Scientist: The target is a helix-turn-helix DNA binding domain protein from Caudoviricetes.

Target sequence: MPNDTVFDRDMNVVACKPSHEIERRLEAGRVPETWAYVLVGETKQVITVSEYANREKFAAVLKVVEEVLDRQTERPVKGQARRLYAQRMTKRIIDLI

Starting nanobody, numbered sequentially along its chain: EVQLVESGGGLVQAGGSLRLFCAASGFTFSFFGMAWLRQAPGKRREWVAYINNDGSTTYADSVRDRFTISRDNAKNTVSLQMNSLKPEDTAIYFCAALPGTSGYGIPDEKYVPHWGQGTQVTVSS

Colleague: Every structure and every verdict on binding here comes from computation rather than measurement.

Scientist: What happens with N53E in the binder's CDR2 and P113F in its CDR3?

Colleague: Predicted binding is greatly reduced. In the starting design, N53 hydrogen-bonds to the backbone of target K44, and P113 rests against target M11. The variant cannot be placed reliably on the target, and the effects of the new charge and the new ring cannot be separated. The starting design remains the incumbent, our best so far.

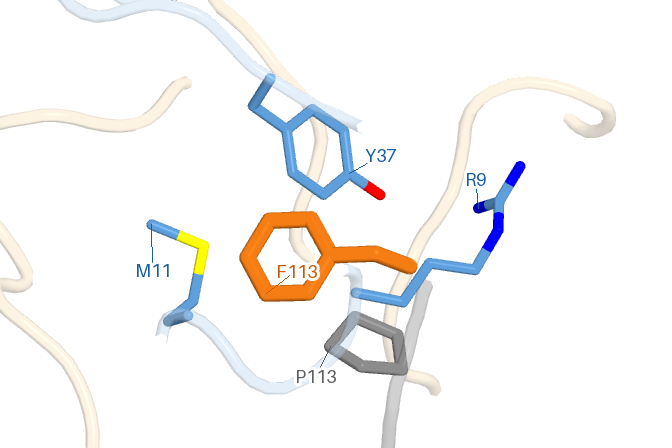
P113F near target R9, M11 and Y37, with the old side chain gray, the new one orange and target residues blue. These views use one predicted model apiece and draw its polar contacts as dashes; some don't hold up in repeat predictions, and the text doesn't count them.

Scientist: And N53D on its own?

Colleague: Predicted affinity decreases sharply, and no dependable binding arrangement emerges. Aspartate is about the size of asparagine, but its charged side chain cannot donate a hydrogen bond. My inference is that the backbone of target K44 needs a donor here.

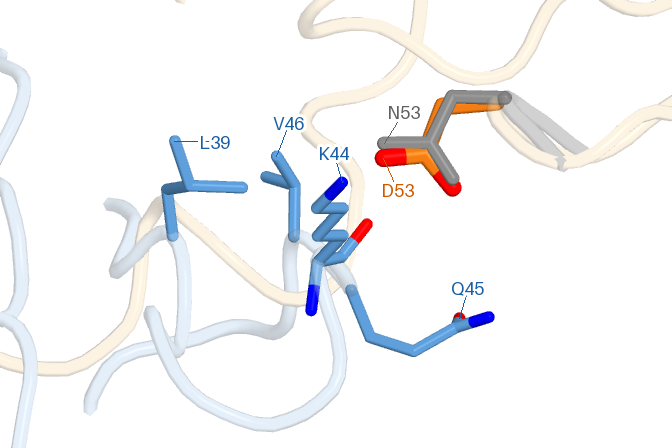
N53D overlaid on the earlier pose, beside target L39, K44, Q45 and V46.

Scientist: How about F27I in CDR1 with Y104S in CDR3?

Colleague: The modelled interaction gets much weaker. Binder F27 lies against target M11 in the incumbent, and Y104 against target F58. Both edits remove an aromatic ring, so lost packing is plausible, but the variant's placement is too uncertain to show which matters.

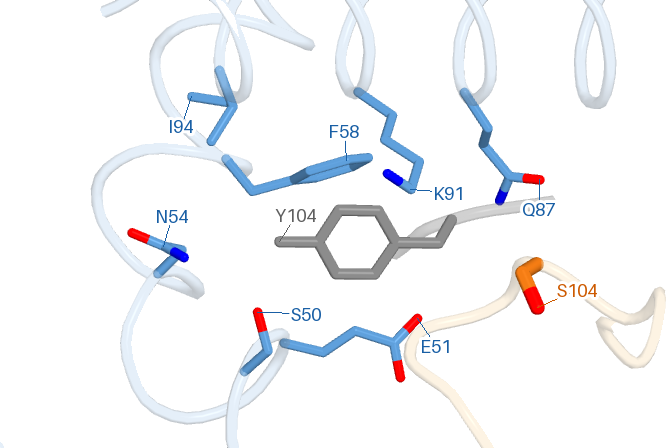
Y104S overlaid on the earlier pose, with target residues including E51, F58, Q87 and K91.

Scientist: What does T58Q do in CDR2?

Colleague: It reduces predicted binding. T58 fits against Q80 and L84 in a helical part of the target. The longer, more flexible glutamine may suit that space less well, although there is no trustworthy pose to confirm it.

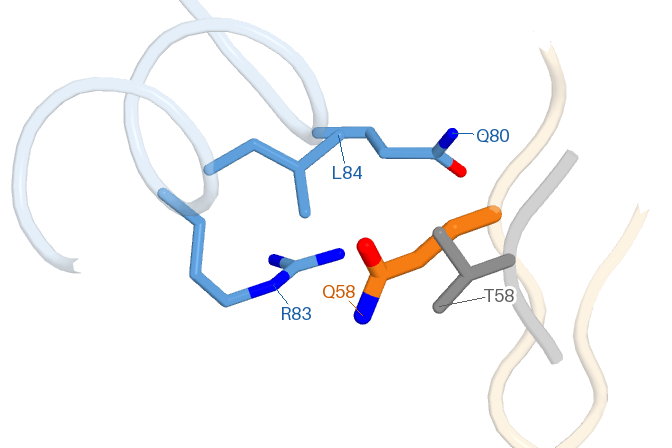
T58Q beside target Q80, R83 and L84.

Scientist: Suppose F27Y in CDR1 comes with S102I in CDR3.

Colleague: Predicted affinity increases, and this variant becomes the incumbent. Y27 keeps the contact with target M11. Where S102 offers a backbone hydrogen bond to target Q87, I102 nestles among target I47, E51, R55 and F58. Neighbouring binder T101 also gains a hydrogen bond to E51.

Some contacts go: binder Y104 leaves F58, P113 eases off M11, and Y111 loses its backbone hydrogen bond to target Y37. Isoleucine covering a partly nonpolar patch is a likely explanation for the gain, but Y27 may contribute too.

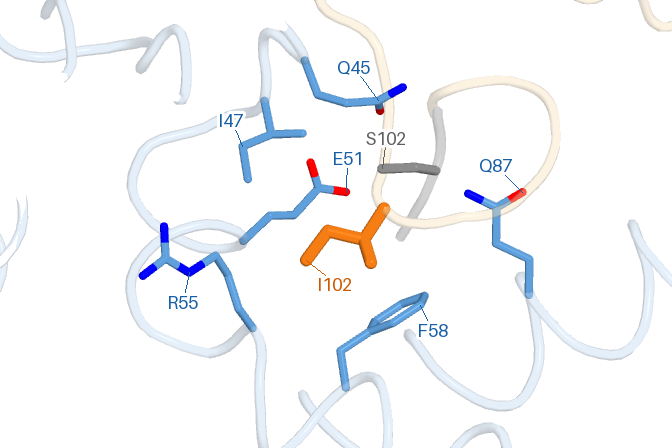
S102I among target Q45, I47, E51, R55, F58 and Q87.

Scientist: From there, what about T58S in CDR2 and G105R in CDR3?

Colleague: Predicted binding falls steeply. The incumbent has T58 against target Q80 and L84, and the backbone of G105 hydrogen-bonded to target Q87. Serine removes a methyl group, while arginine adds bulk and charge where there is no side chain. Either could disturb the fit, and the variant has no convincing pose to distinguish them.

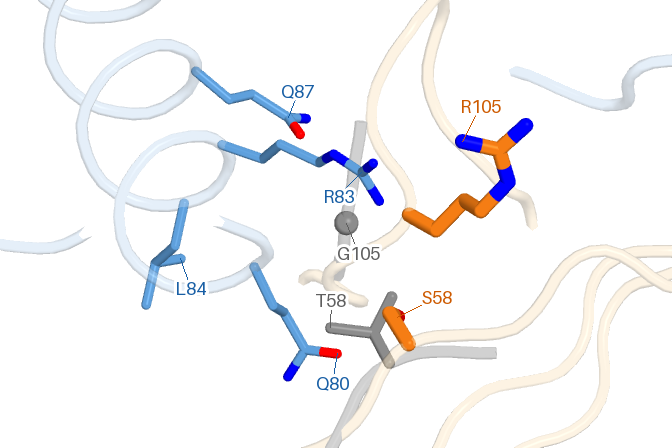
T58S and G105R near target Q80, R83, L84 and Q87.

Scientist: What if S56D in CDR2 accompanies the reversal I102S?

Colleague: The modelled interaction gets weaker. Position 56 has no consistent target contact before or after. Serine at 102 only grazes target Q45 and Q87, giving up the isoleucine's packing. Binder Y104 regains target F58, but F32 loses target Y37, and T58 loses Q80 and L84. This supports a role for I102, though the added charge at 56 could also matter.

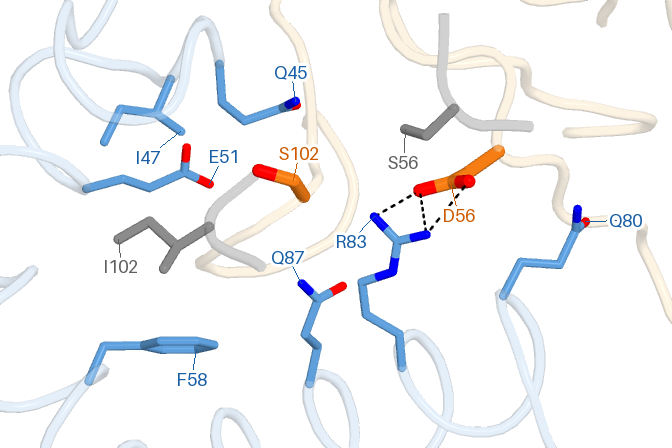
I102S and S56D with target residues including I47, E51, F58, Q80 and R83.

Scientist: How does N53D fare alongside P99L in CDR3?

Colleague: There is a large decrease in predicted affinity. In the incumbent, N53 bonds to the target's K44 backbone, and P99 sits on the strand residues Y37, V46 and I47. The variant's contacts cannot be read with confidence. N53D is already damaging in the starting design, so this pair says little about leucine itself.

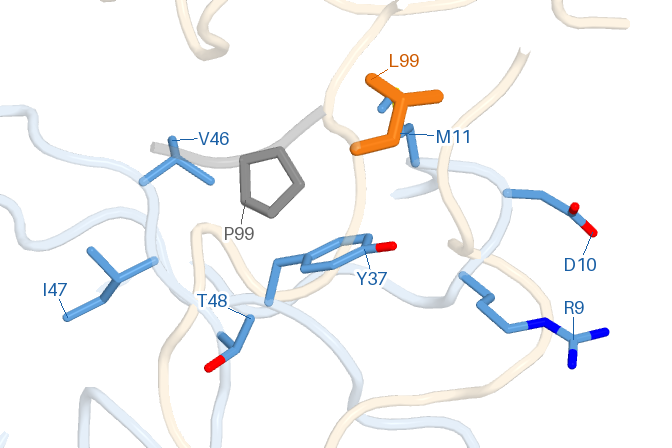
P99L overlaid on the earlier pose, with target residues including Y37, V46, I47 and T48.

Scientist: And F32V, in CDR1?

Colleague: That makes the modelled interaction far weaker. The F32 ring reaches target F7, M11, Y37 and V46, a largely hydrophobic cluster. With valine, the binder finds no reliable placement. Valine is hydrophobic too, so I infer that this site also needs the ring's reach and broad surface.

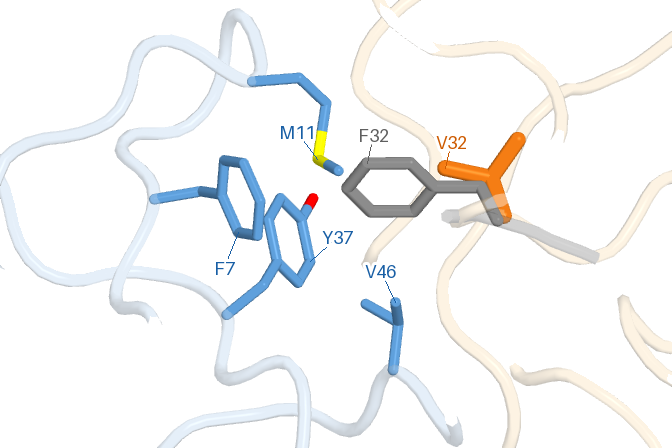
F32V amid target F7, M11, Y37 and V46.

Scientist: What comes of N52R in CDR2?

Colleague: Predicted binding is reduced. Both the incumbent's asparagine and the new arginine merely brush target Q45. Elsewhere, binder T58 loses its packing with target L84, and T101 its hydrogen bond to target E51. The larger side chain may shift the binder without earning a useful contact of its own.

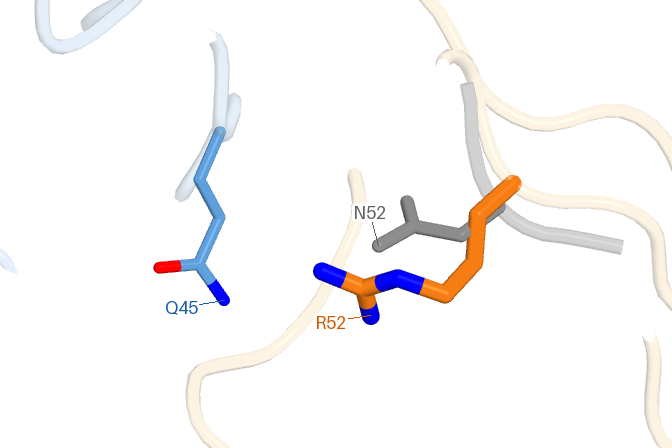
N52R next to target Q45.

Scientist: Take P99V and Y104S together, both in CDR3.

Colleague: Predicted affinity decreases. V99 keeps target Y37 and V46 but misses I47. Y104 leans on target R83 in the incumbent, whereas serine only skims R83 and Q87. Binder F32 also loses Y37, I102 loses I47, and Y59 loses its backbone hydrogen bond to target Q80. The loosening spans the interface and cannot be assigned to either edit.

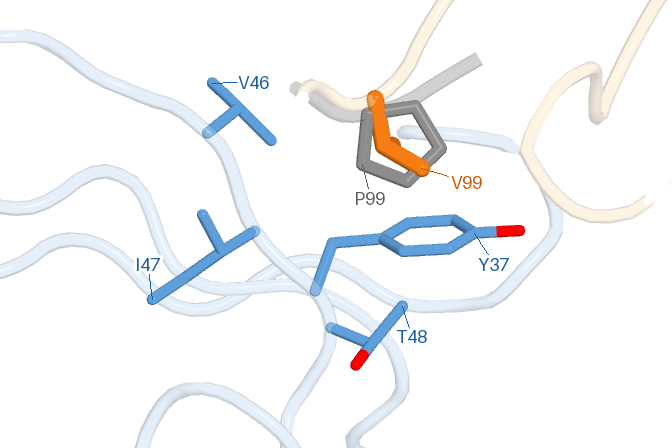
P99V beside target Y37, V46, I47 and T48.

Scientist: What about Y27F with F32E in CDR1?

Colleague: Predicted binding is much reduced, with no credible pose for the variant. Y27 contacts target M11, as phenylalanine does in the starting design. I therefore suspect F32E, which puts a charge where the ring meets target F7, M11, Y37 and V46, though the pair does not isolate it.

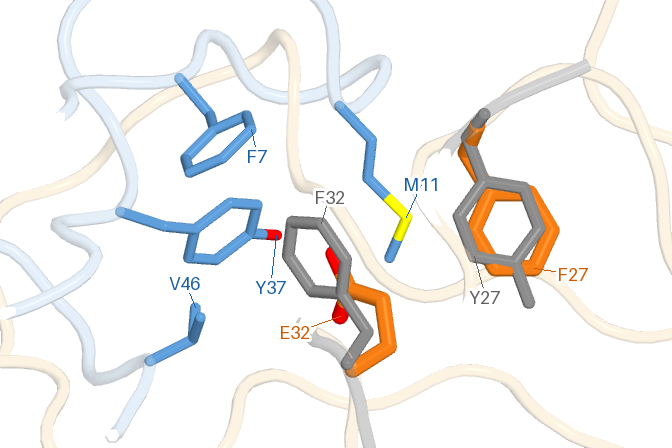
F32E and Y27F overlaid on the earlier pose, near target F7, M11, Y37 and V46.

Scientist: How does Y104M alone compare?

Colleague: Predicted binding is essentially unchanged, and the incumbent stays. The tyrosine rests on target R83, while methionine makes no lasting target contact. That suggests the ring's packing is dispensable in this design.

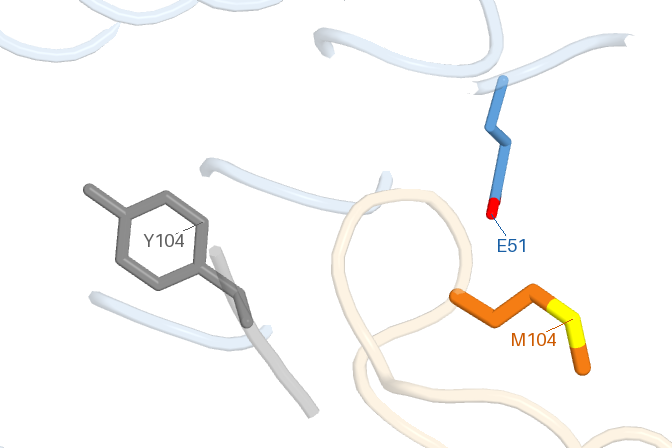
Y104M near target E51, with the old binder overlaid on the new pose.

Scientist: What does N53D alone do now that Y27 and I102 are present?

Colleague: Once more, the modelled interaction gets much weaker. The asparagine's hydrogen bond to the target's K44 backbone gives way to an unresolved binding arrangement. A nearby lysine might seem to invite an acid, but the existing contact is with its backbone, not its charged tip.

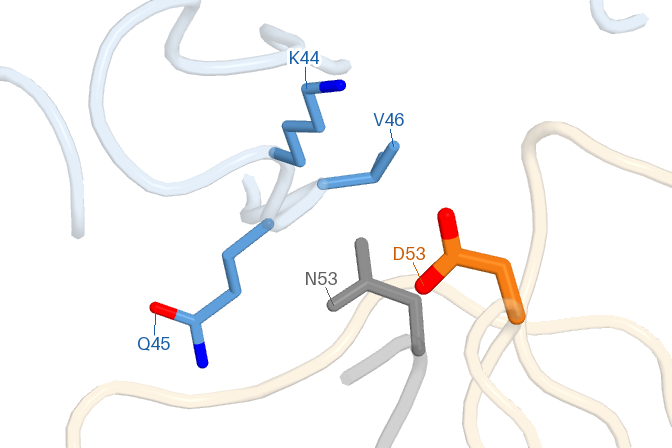
N53D beside target K44, Q45 and V46.

Scientist: And the opposite charge, N53R?

Colleague: Predicted affinity decreases, though less than with aspartate. Arginine keeps the hydrogen bond to the target's K44 backbone, consistent with a need for a donor, and adds packing against K44. Binder T101 gains a backbone hydrogen bond to target Q45, while framework V2 loses target M11. These contacts do not clearly explain the decline.

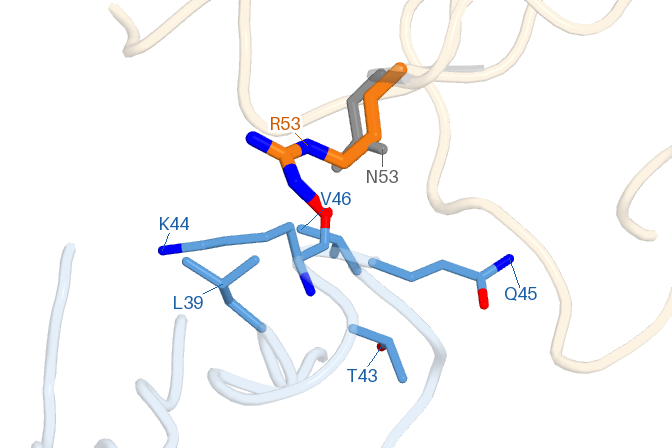
N53R near target L39, T43, K44, Q45 and V46.

Scientist: What happens with P99L by itself?

Colleague: It greatly reduces predicted binding. Proline fits against target Y37, V46 and I47, whereas the leucine variant has no well-defined placement. Since the variant containing valine also falls behind, hydrophobicity seems insufficient here. Proline's compact ring and restricted backbone may hold CDR3 in a suitable shape.

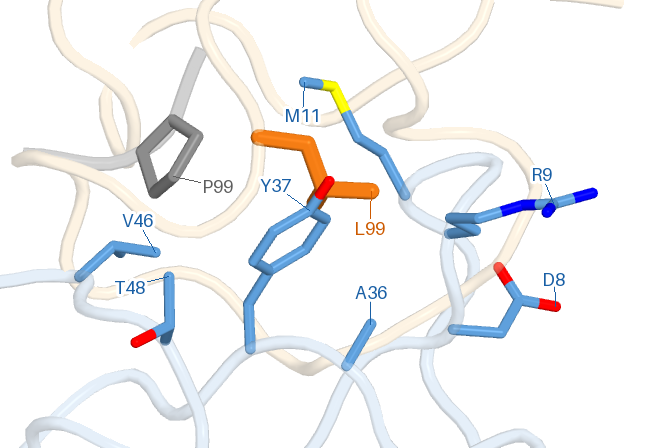
P99L overlaid on the earlier pose, with target residues including R9, M11, Y37, V46 and T48.

Scientist: How about F31V in CDR1?

Colleague: The modelled interaction gets stronger, making this the new incumbent. Valine retains the phenylalanine's contacts with target F7 and L39 and adds V46, while binder N53 gains a hydrogen bond to target Q45. The smaller side chain may let the binder settle closer to these strands, even though the same substitution is costly next door at 32.

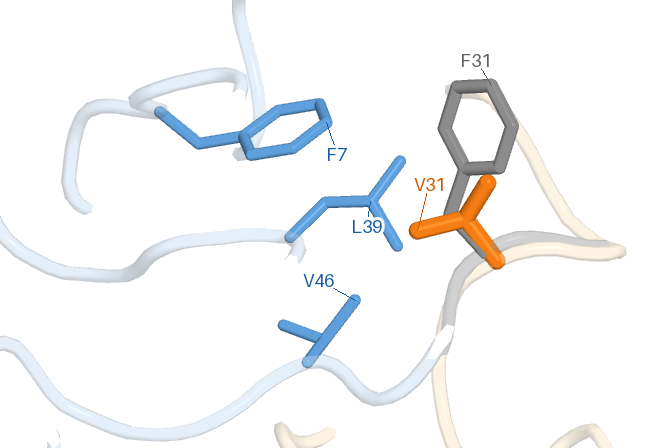
F31V beside target F7, L39 and V46.

Scientist: And I106L with P113D, both in CDR3?

Colleague: Predicted binding is improved, and both edits are kept. I106 scarcely reaches target L84, whereas leucine sits against it and makes a backbone hydrogen bond to target Q87. P113 has only glancing contact with target R9, M11 and Y37, whereas aspartate forms a salt bridge with R9.

Binder K110 gains a backbone hydrogen bond to R9, Y111 packs against that same arginine, and I102 gains a backbone hydrogen bond to target E51. In exchange, P99 loses target V46 and I47, and Y104 loses its backbone bond to Q87. Better shape matching and charge pairing could both help, but their shares are unknown.

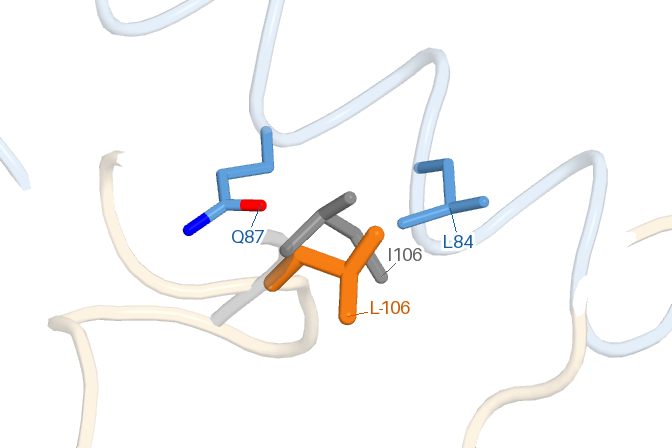
I106L beside target L84 and Q87.

Scientist: Which design comes out best overall?

Colleague: This last incumbent, carrying F27Y, F31V, S102I, I106L and P113D. Its predicted binding is greatly improved over the start, with moderate confidence in the modelled interface.

Its sequence is: EVQLVESGGGLVQAGGSLRLFCAASGYTFSVFGMAWLRQAPGKRREWVAYINNDGSTTYADSVRDRFTISRDNAKNTVSLQMNSLKPEDTAIYFCAALPGTIGYGLPDEKYVDHWGQGTQVTVSS

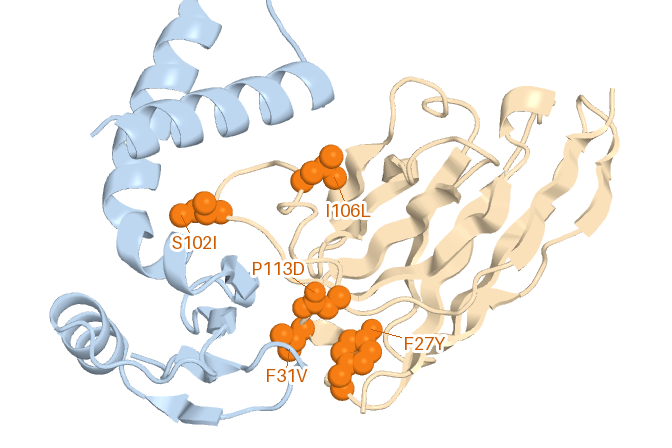
The whole final complex, with the target pale blue, the binder pale orange and side chains that differ from the start as orange spheres.

Scientist: So what does this target want from a binder?

Colleague: The predictions favor hydrophobic side chains of suitable size over target F7, M11, Y37, L39 and V46. On the binder, that means phenylalanine at 32, the smaller valine at 31 and proline at 99, with an aromatic ring at 27 beside M11. At target K44 and Q45, they favor a compact, neutral hydrogen-bond donor, binder N53.

On the target's helices, the favored design places I102 against E51, R55 and F58, and T58 and L106 against L84. At the loop residue R9, it offers the acidic D113. The choices at 27, 102, 106 and 113 come from paired edits, so each is less certain individually. Binder position 104 tolerates methionine.

The predictions argue against aspartate or arginine at 53, arginine at 52, glutamine at 58, removing the ring at 32, and exchanging P99 for a branched side chain.